# Fitting a minibinder to a nuclear transport factor 2 family protein

How can one small protein cover greasy side chains while satisfying the charged and polar groups beside them? That is the problem posed by this site on a nuclear transport factor 2 family protein from Nocardiaceae. The structures and outcomes here are all computed predictions, and none comes from an assay.

Target: MTTQIDVARAYLDALISHDGDSVAFAPDAVRYENGLKTGRSGKHLRNSLTRGPQYRIISAIRKLTTSVDGDVVHTEYLLDAAAFGRRLATVRVVEDFAIPPADLLIHRIDAKISFRRR

Starting binder, 89 residues: QEEEEISYAELARKIKKLYPKHRPTINMSDFIKLLPRKFPQYDPVMILFVFLRILDQYDQDDDGGAGLFDNYLRLYAAFFYELRRRRRR

Predicted starting complex, target first:
């Protein structure tokens, strides 16, 4: 049986696999990142995962924690960015997914990224 | 957290003014050197993240846009390497 957490994890897996079609977005899904609108629809979000340059630099998701409160799946993780064999950064992400149990589709994502300094 | 959200949106607006979507040709060497110097108050990693989100937005607005992402990523990797090499510890 698919759960809200399973749907959210499919999104996180797609950050690495770039298989945007594997994610259960609602047609009107939206995404915000640090207050900036980064996703306008399910189609936009799938295309971003599939070919977006921002996801081509993601090499790993680490230390993932998840919890559920009503319609919302709360996640926290470290995101490693790298390109051409060179590490660029590691950042901390808090990412909330609105996934009502009634349809198990992602309707909204709110991401908050903290930039890590050495 | 709220302060980083304000800074993120402000940085995006400033970058879009420098590179509006109707200007498809970018000299990436000048662009990479310009952004950190133009925005020294912002973490270079944040600048990269915001820039890549803007490129994706432009790409999707243009129905398949320019296929130059690999070149941009190579230039950014070289930029971050050079930036870290010049920092004193």
């Amino acid at each position: 049986m698919t759960t809200q957490i399973d749907v959210a994890r499919a999104y996180l897996d797609a950050l690495i696999s770039h298989d945007g079609d594997s994610v259960a977005f609602a047609p009107d899904a939206v995404r915000y990142e640090n207050g900036l609108k980064t996703g306008r629809s399910g189609k936009h979000l799938r295309n971003s995962l599939t070919r977006g340059p921002q996801y081509r630099i993601i090499s790993a998701i680490r230390k993932l924690t998840t919890s559920v409160d009503g319609d919302v799946v709360h996640t926290e993780y470290l995101l490693d960015a790298a390109a051409f064999g060179r590490r660029l950064a590691t950042v901390r992400v808090v990412e909330d997914f609105a996934i009502p149990p009634a349809d198990l589709l992602i309707h909204r994502i709110d991401a908050k990224i903290s930039f890590r300094r050495r | 957290q709220e302060e980083e959200e304000i800074s993120y949106a402000e940085l995006a607006r400033k970058i879009k003014k420098l590179y509006p979507k109707h200007r498809p040709t970018i000299n990436m060497s000048d662009f990479i050197k310009l952004l950190p110097r133009k925005f020294p108050q912002y973490d270079p990693v944040m600048i990269l993240f915001v820039f890549l989100r803007i490129l994706d937005q432009y790409d999707q607005d243009d129905d398949g846009g320019a296929g130059l992402f690999d070149n941009y990523l190579r230039l950014y990797a070289a930029f971050f390497y050079e930036l870290r090499r010049r920092r004193r510890r």

Each mutant is built on, and compared with, the best design so far, called the template. Mutated residues belong to the binder, and the residues they contact belong to the target.

## R53K+Q60D+A77L

Arg53 forms a salt bridge with Glu33, Gln60 hydrogen-bonds to Ser48 and the His44 backbone, and Ala77 grazes Leu88. How would you describe the impact of these mutations on binding?

Strongly negative, by prediction. Lys53 keeps the bridge and Leu77 adds packing, but Asp60 loses both hydrogen bonds, perhaps being too short to reach.

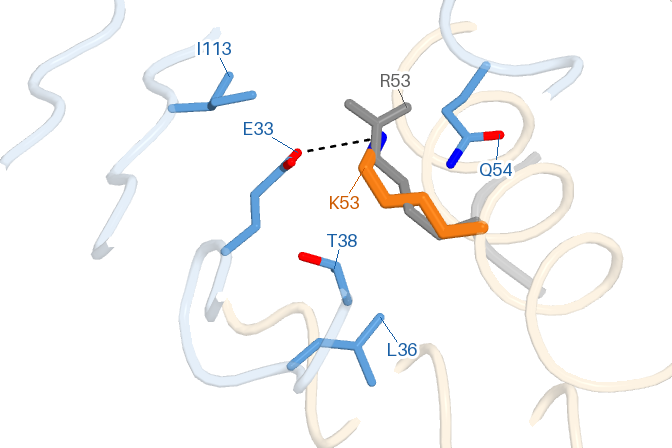
R53K near target Glu33, Thr38 and Gln54, with the old side chain gray, the new one orange and target residues blue. Dashes in these pictures mark polar contacts in a single prediction; a bond that most other predictions lack is treated as absent in the text.

## M46I+F49Y

In helix 3, Met46 touches Phe115, and Phe49 lies against Val91, Ile113 and Phe115. Is this mutant expected to keep, gain or lose binding?

It is expected to lose a great deal. Tyr49 leaves that greasy patch to bond with Glu33, which loses its bond to binder Tyr8. The added hydroxyl may pull the ring away, while Ile46 still meets Phe115.

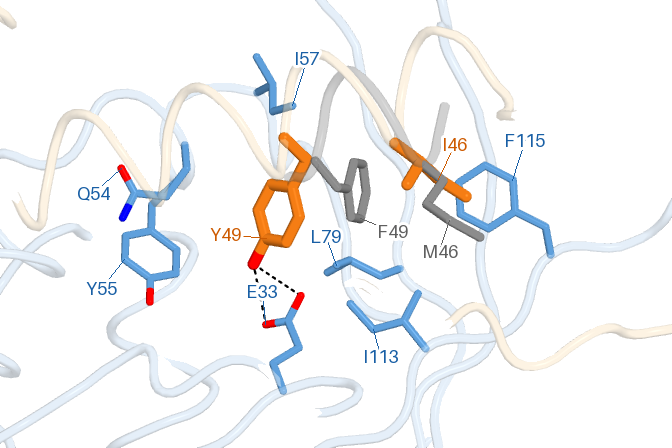
F49Y and M46I with target Glu33, Ile113 and Phe115.

## R53Y+Q57R+A77L

Arg53 pairs with Glu33, while Gln57 and Ala77 only brush the target. Does this mutant gain or lose affinity?

It loses predicted affinity. Tyr53 hydrogen-bonds to Arg31 and Glu33, and Leu77 meets Phe84, but Arg57 sits near Arg40, where like charges may repel.

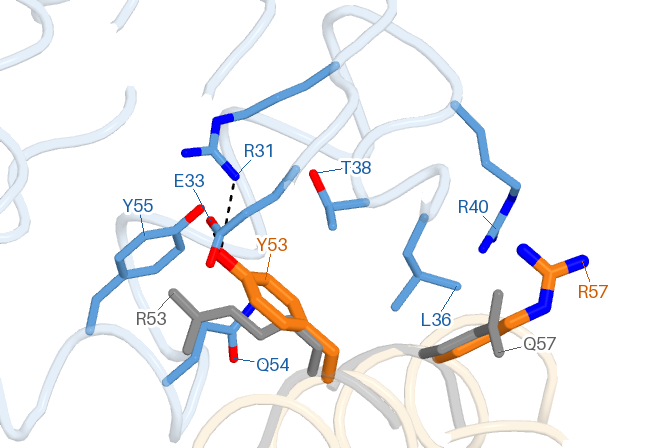
R53Y and Q57R with target Arg31, Glu33 and Arg40.

## F49G+D59A

Phe49 covers the greasy patch, and Asp59 forms a salt bridge with Arg51. Is binding preserved, improved or reduced?

Reduced, in the model. Neither replacement holds a contact, and the binder shifts. Either the uncovered patch or the missing bridge could be responsible.

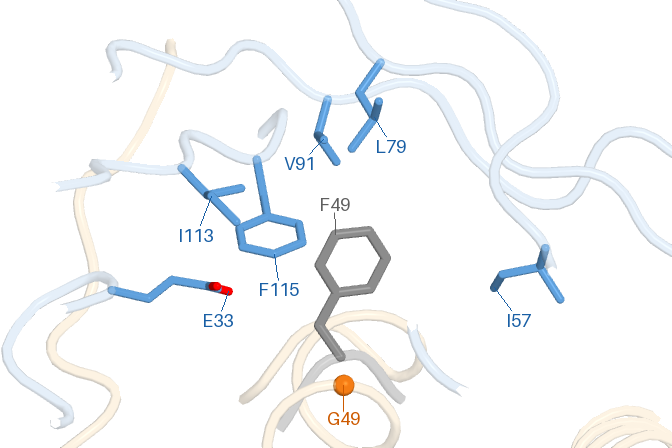
F49G with target Val91, Ile113 and Phe115.

## F49I+L52Q

Along helix 3 from Phe49 and its patch, Leu52 rests on Pro53, Gln54 and Ile57. Would these mutations strengthen binding?

No, it is predicted to weaken. Ile49 misses Val91, Gln52 keeps only Gln54, and the binder shifts. Polar glutamine may be a poor cover for Pro53 and Ile57.

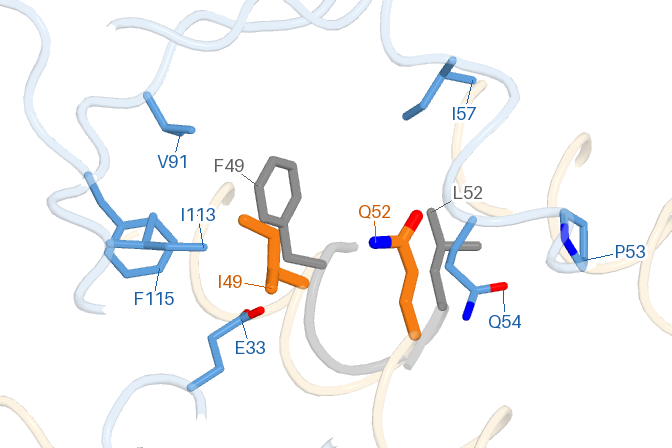
F49I and L52Q with target Pro53, Ile57 and Phe115.

## E4H+Y8T+D61Q

In helix 1, Glu4 skims the target, while Tyr8 hydrogen-bonds to Glu33 and nestles against Asn34, Leu36 and Phe115. Asp61 pairs with Arg40. Does this mutant bind more or less avidly?

Far less avidly, by prediction. No reliable bound arrangement emerges, so the new contacts are unknown. Losing the ring or the Asp61 charge could matter.

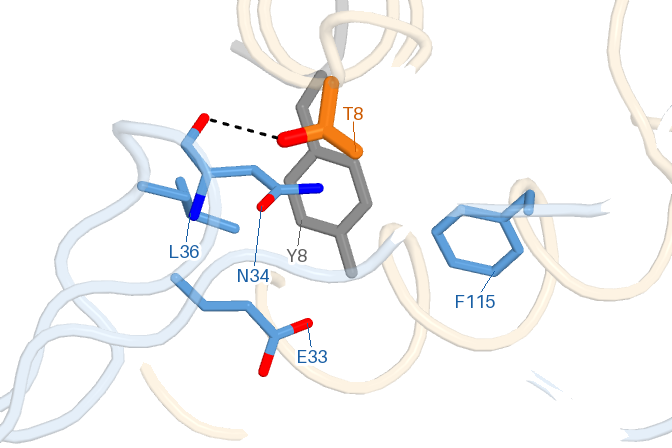
Y8T with target Glu33, Leu36 and Phe115.

## Y8V+R74M

Tyr8 spans Glu33 and Phe115, and Arg74 in helix 4 leans on Phe84. What is the likely impact here?

Strongly negative, and again the binder cannot be placed with confidence. Both this mutant and the previous one shrink Tyr8, suggesting that it is an anchor.

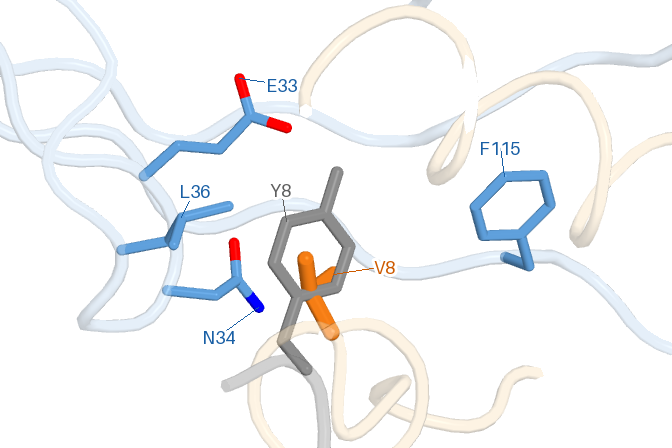
Y8V with target Glu33, Asn34 and Leu36.

## M46E+F49W+L73D

Met46 and Phe49 share Phe115, while Leu73 touches Ile57 and Phe84. Should we expect binding to be kept, gained or lost?

It is likely to be kept. Trp49 covers the patch, adds Leu79 and bonds to Glu33, while Glu46 retains Phe115. These gains may offset Asp73 pulling away and binder Tyr8 losing Glu33 and Phe115.

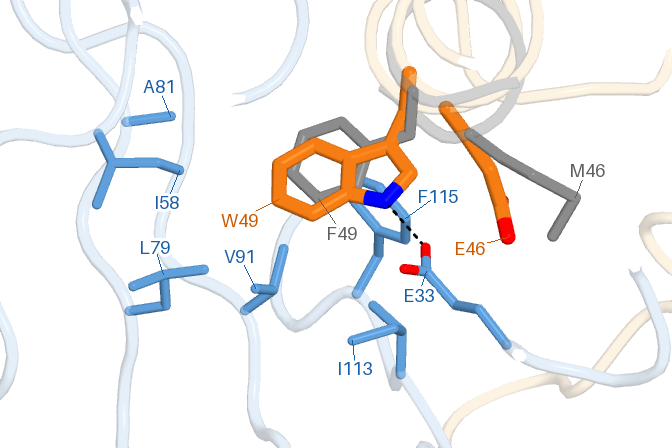
F49W and M46E with target Glu33, Leu79 and Phe115.

## L48M+Q60V

Leu48 hardly reaches Ile57 and Leu88, whereas Gln60 bonds to His44 and Ser48. Is affinity gained or lost?

Predicted affinity falls. Met48 makes no lasting contact, and Val60 touches His44 without hydrogen bonding. The missing amide is the likelier cause.

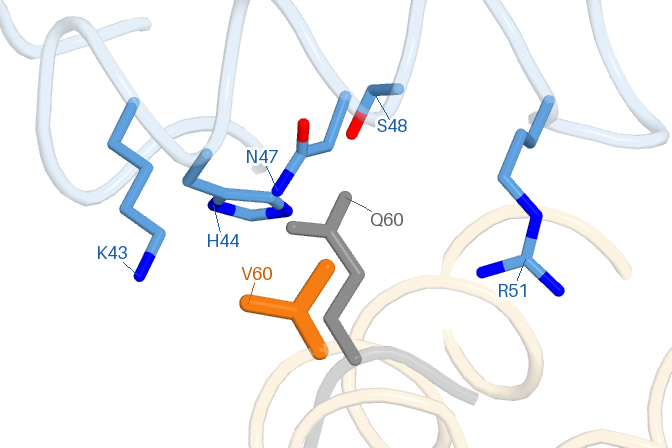
Q60V with target His44 and Ser48.

## F69W+R74E+A77I

In helix 4, Phe69 touches Pro53, Arg74 touches Phe84, and Ala77 is barely engaged. Do these mutations preserve, improve or reduce binding?

They preserve it, in the model. Trp69 and Glu74 lose contact, but Ile77 and binder Tyr76 pick up Phe84. This helix seems able to trade contacts.

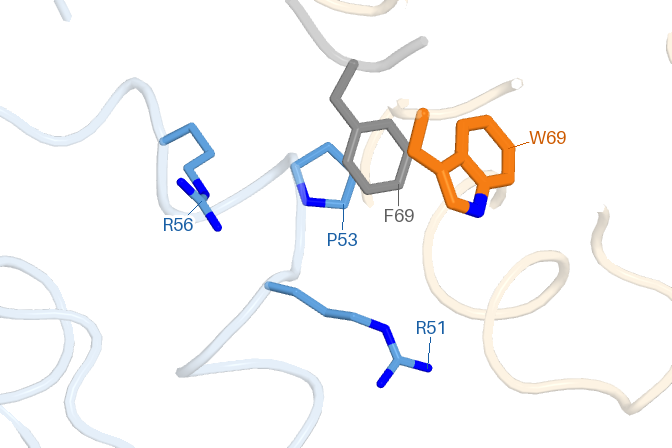
F69W with target Arg51, Pro53 and Arg56.

## F49M+A66L

Phe49 sits on the greasy patch, and Ala66 lies in a loop clear of the target. Would binding get stronger?

Yes, it is predicted to, and this mutant becomes the template. Met49 keeps Ile113 and Phe115, Leu66 makes no steady contact, and binder Asp56 gains a bond to His44. Flexible methionine may help the helix settle, though an indirect effect of Leu66 is also possible.

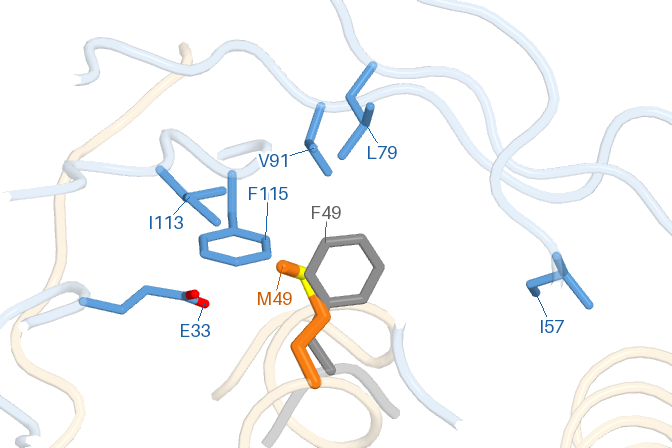
F49M with target Val91, Ile113 and Phe115.

## E2K+E3Q+Y8S

Glu2 and Glu3 have little or no contact, while Tyr8 holds Glu33, Asn34, Leu36 and Phe115. Is binding now more or less avid?

Much less avid, as computed. Lys2 reaches Arg117 and Gln3 sits free, but Ser8 retains only a bond to Asn34. A small hydroxyl side chain apparently cannot replace the ring.

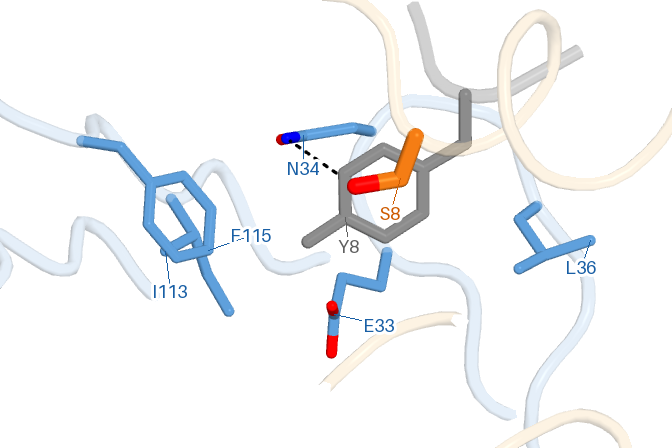
Y8S with target Glu33, Asn34 and Phe115.

## A9I+R53N+Y81D

Ala9 grazes Asn34, Arg53 pairs with Glu33 but lies near positive Arg31, and Tyr81 has no regular partner. How would you describe the impact?

Positive, most likely, and all three mutations join the template. Ile9 packs against Gly35 and Leu36, Asn53 hydrogen-bonds to Gln54, and Asp81 stays unengaged. Added packing and relief from repulsion may outweigh the lost salt bridge, though neither is tested alone.

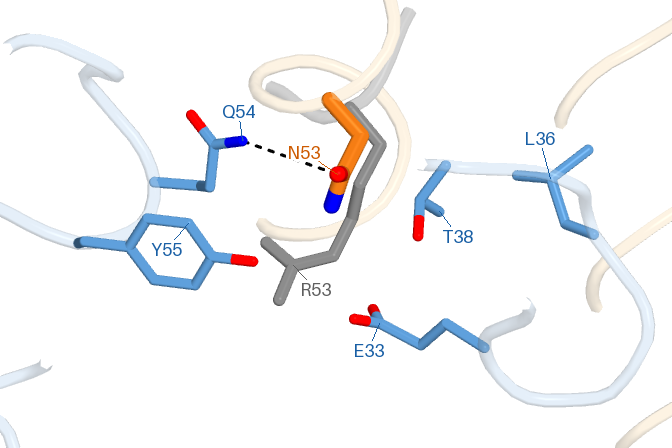
R53N with target Glu33, Thr38 and Gln54.

## D56V+Q60R

Asp56 hydrogen-bonds to Ser48 and Gln54, and Gln60 to Ser48 and His44. Is this mutant likely to keep, gain or lose binding?

It is likely to lose heavily. Val56 and Arg60 scarcely meet the target, so the probable cause is the loss of this whole hydrogen-bond network.

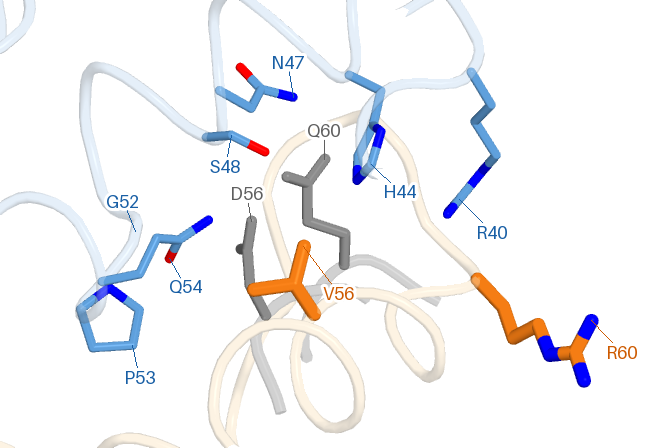
D56V and Q60R with target His44, Ser48 and Gln54.

## V45I+Q60R

Val45 touches Ala89 and Phe115, and Gln60 bonds to His44 and Ser48. Does affinity rise or fall?

It falls, by prediction. Ile45 keeps both partners, while Arg60 loses the bonds and approaches positive Arg51. The smaller drop than with D56V+Q60R hints that Asp56 matters in its own right.

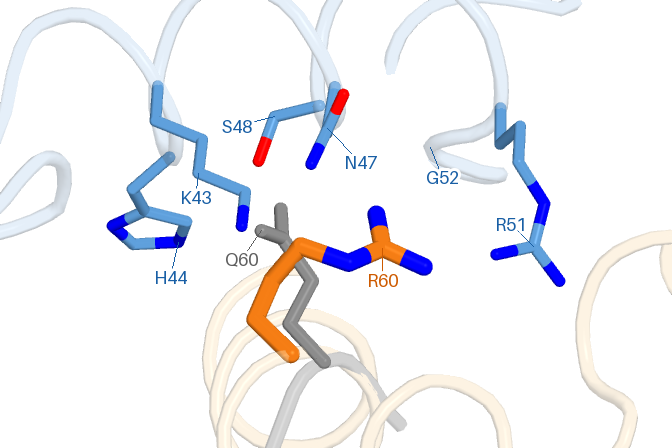
Q60R with target His44, Ser48 and Arg51.

## M49W+Y72L+Y76I

Met49 touches Ile113 and Phe115, and Tyr72 touches Pro53 and Arg56. Tyr76 bonds to the Pro53 backbone and covers Ile57 and Phe84. Is binding preserved, improved or reduced?

Modelled binding is reduced. Trp49 trades Ile113 for Leu79, Leu72 keeps only Pro53, and Ile76 only Ile57. Tryptophan was tolerated earlier, so the lost tyrosines may matter more.

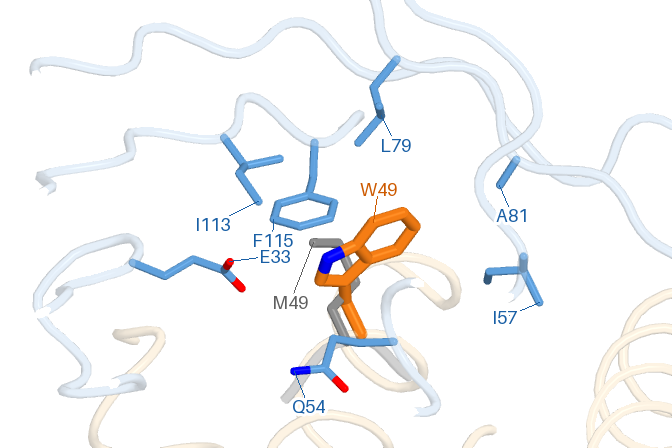
M49W with target Leu79, Ile113 and Phe115.

## L73D+Y76I+R87L

Leu73 and Tyr76 share Phe84, Tyr76 also holds Pro53 and Ile57, and Arg87 is free. Would these mutations make binding stronger?

No, weaker binding is predicted. Asp73 gains a salt bridge with Arg56 and Leu87 stays free, but Ile76 keeps only Ile57. Losing the backbone bond and both Phe84 contacts probably outweighs the bridge.

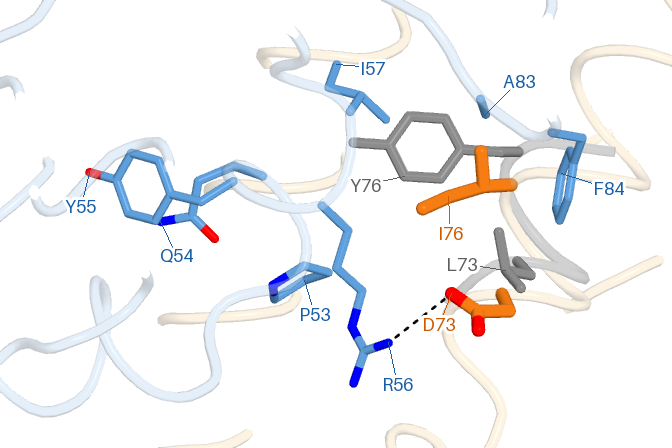
Y76I and L73D with target Pro53, Arg56 and Phe84.

## E5K+Y72L

Glu5 forms a salt bridge with Lys112, and Tyr72 lies on Pro53 and Arg56. Does this mutant bind more or less avidly?

Less avidly, in the model. Lys5 touches Asn34 and Gly35 but cannot pair with Lys112. Leu72 keeps both partners here, which points toward the charge reversal without isolating it.

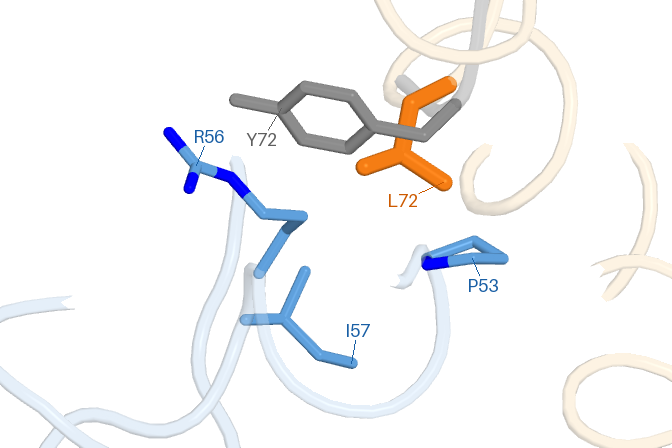
Y72L with target Pro53 and Arg56.

## What does this target want from a binder?

The best design carries A9I+F49M+R53N+A66L+Y81D. It is predicted to bind far better than the start, with a confidently modelled interface.

Its sequence: QEEEEISYIELARKIKKLYPKHRPTINMSDFIKLLPRKFPQYDPVMILMVFLNILDQYDQDDDGGLGLFDNYLRLYAAFFDELRRRRRR

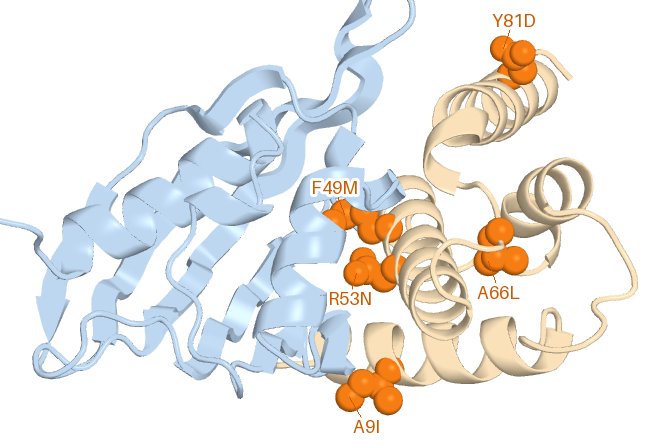
The final complex, with the target pale blue, the binder pale orange and side chains that differ from the start as orange spheres.

The predictions favor covering the target's Leu36, Ile113 and Phe115 with binder Tyr8, Ile9, Val45, Met46 and Met49. Position 8 appears to need its ring, since every smaller replacement accompanies a large loss. Position 49 does best with methionine, in the combinations tried.

Along helix 3, they favor Leu52 against the target's Pro53, neutral Asn53 beside Gln54, and Asp56 and Gln60 bonding to His44, Ser48 and Gln54. Binder Glu5, Asp59 and Asp61 supply negative partners for Lys112, Arg51 and Arg40. In helix 4, Tyr76 offers both a backbone hydrogen bond and cover for Ile57 and Phe84.

They disfavor shrinking Tyr8 or Tyr76, adding a hydroxyl at 49, replacing Asp56 or Gln60, and placing positive side chains beside the target's arginines and lysines. Because the mutations come in groups, each single-position preference remains an inference.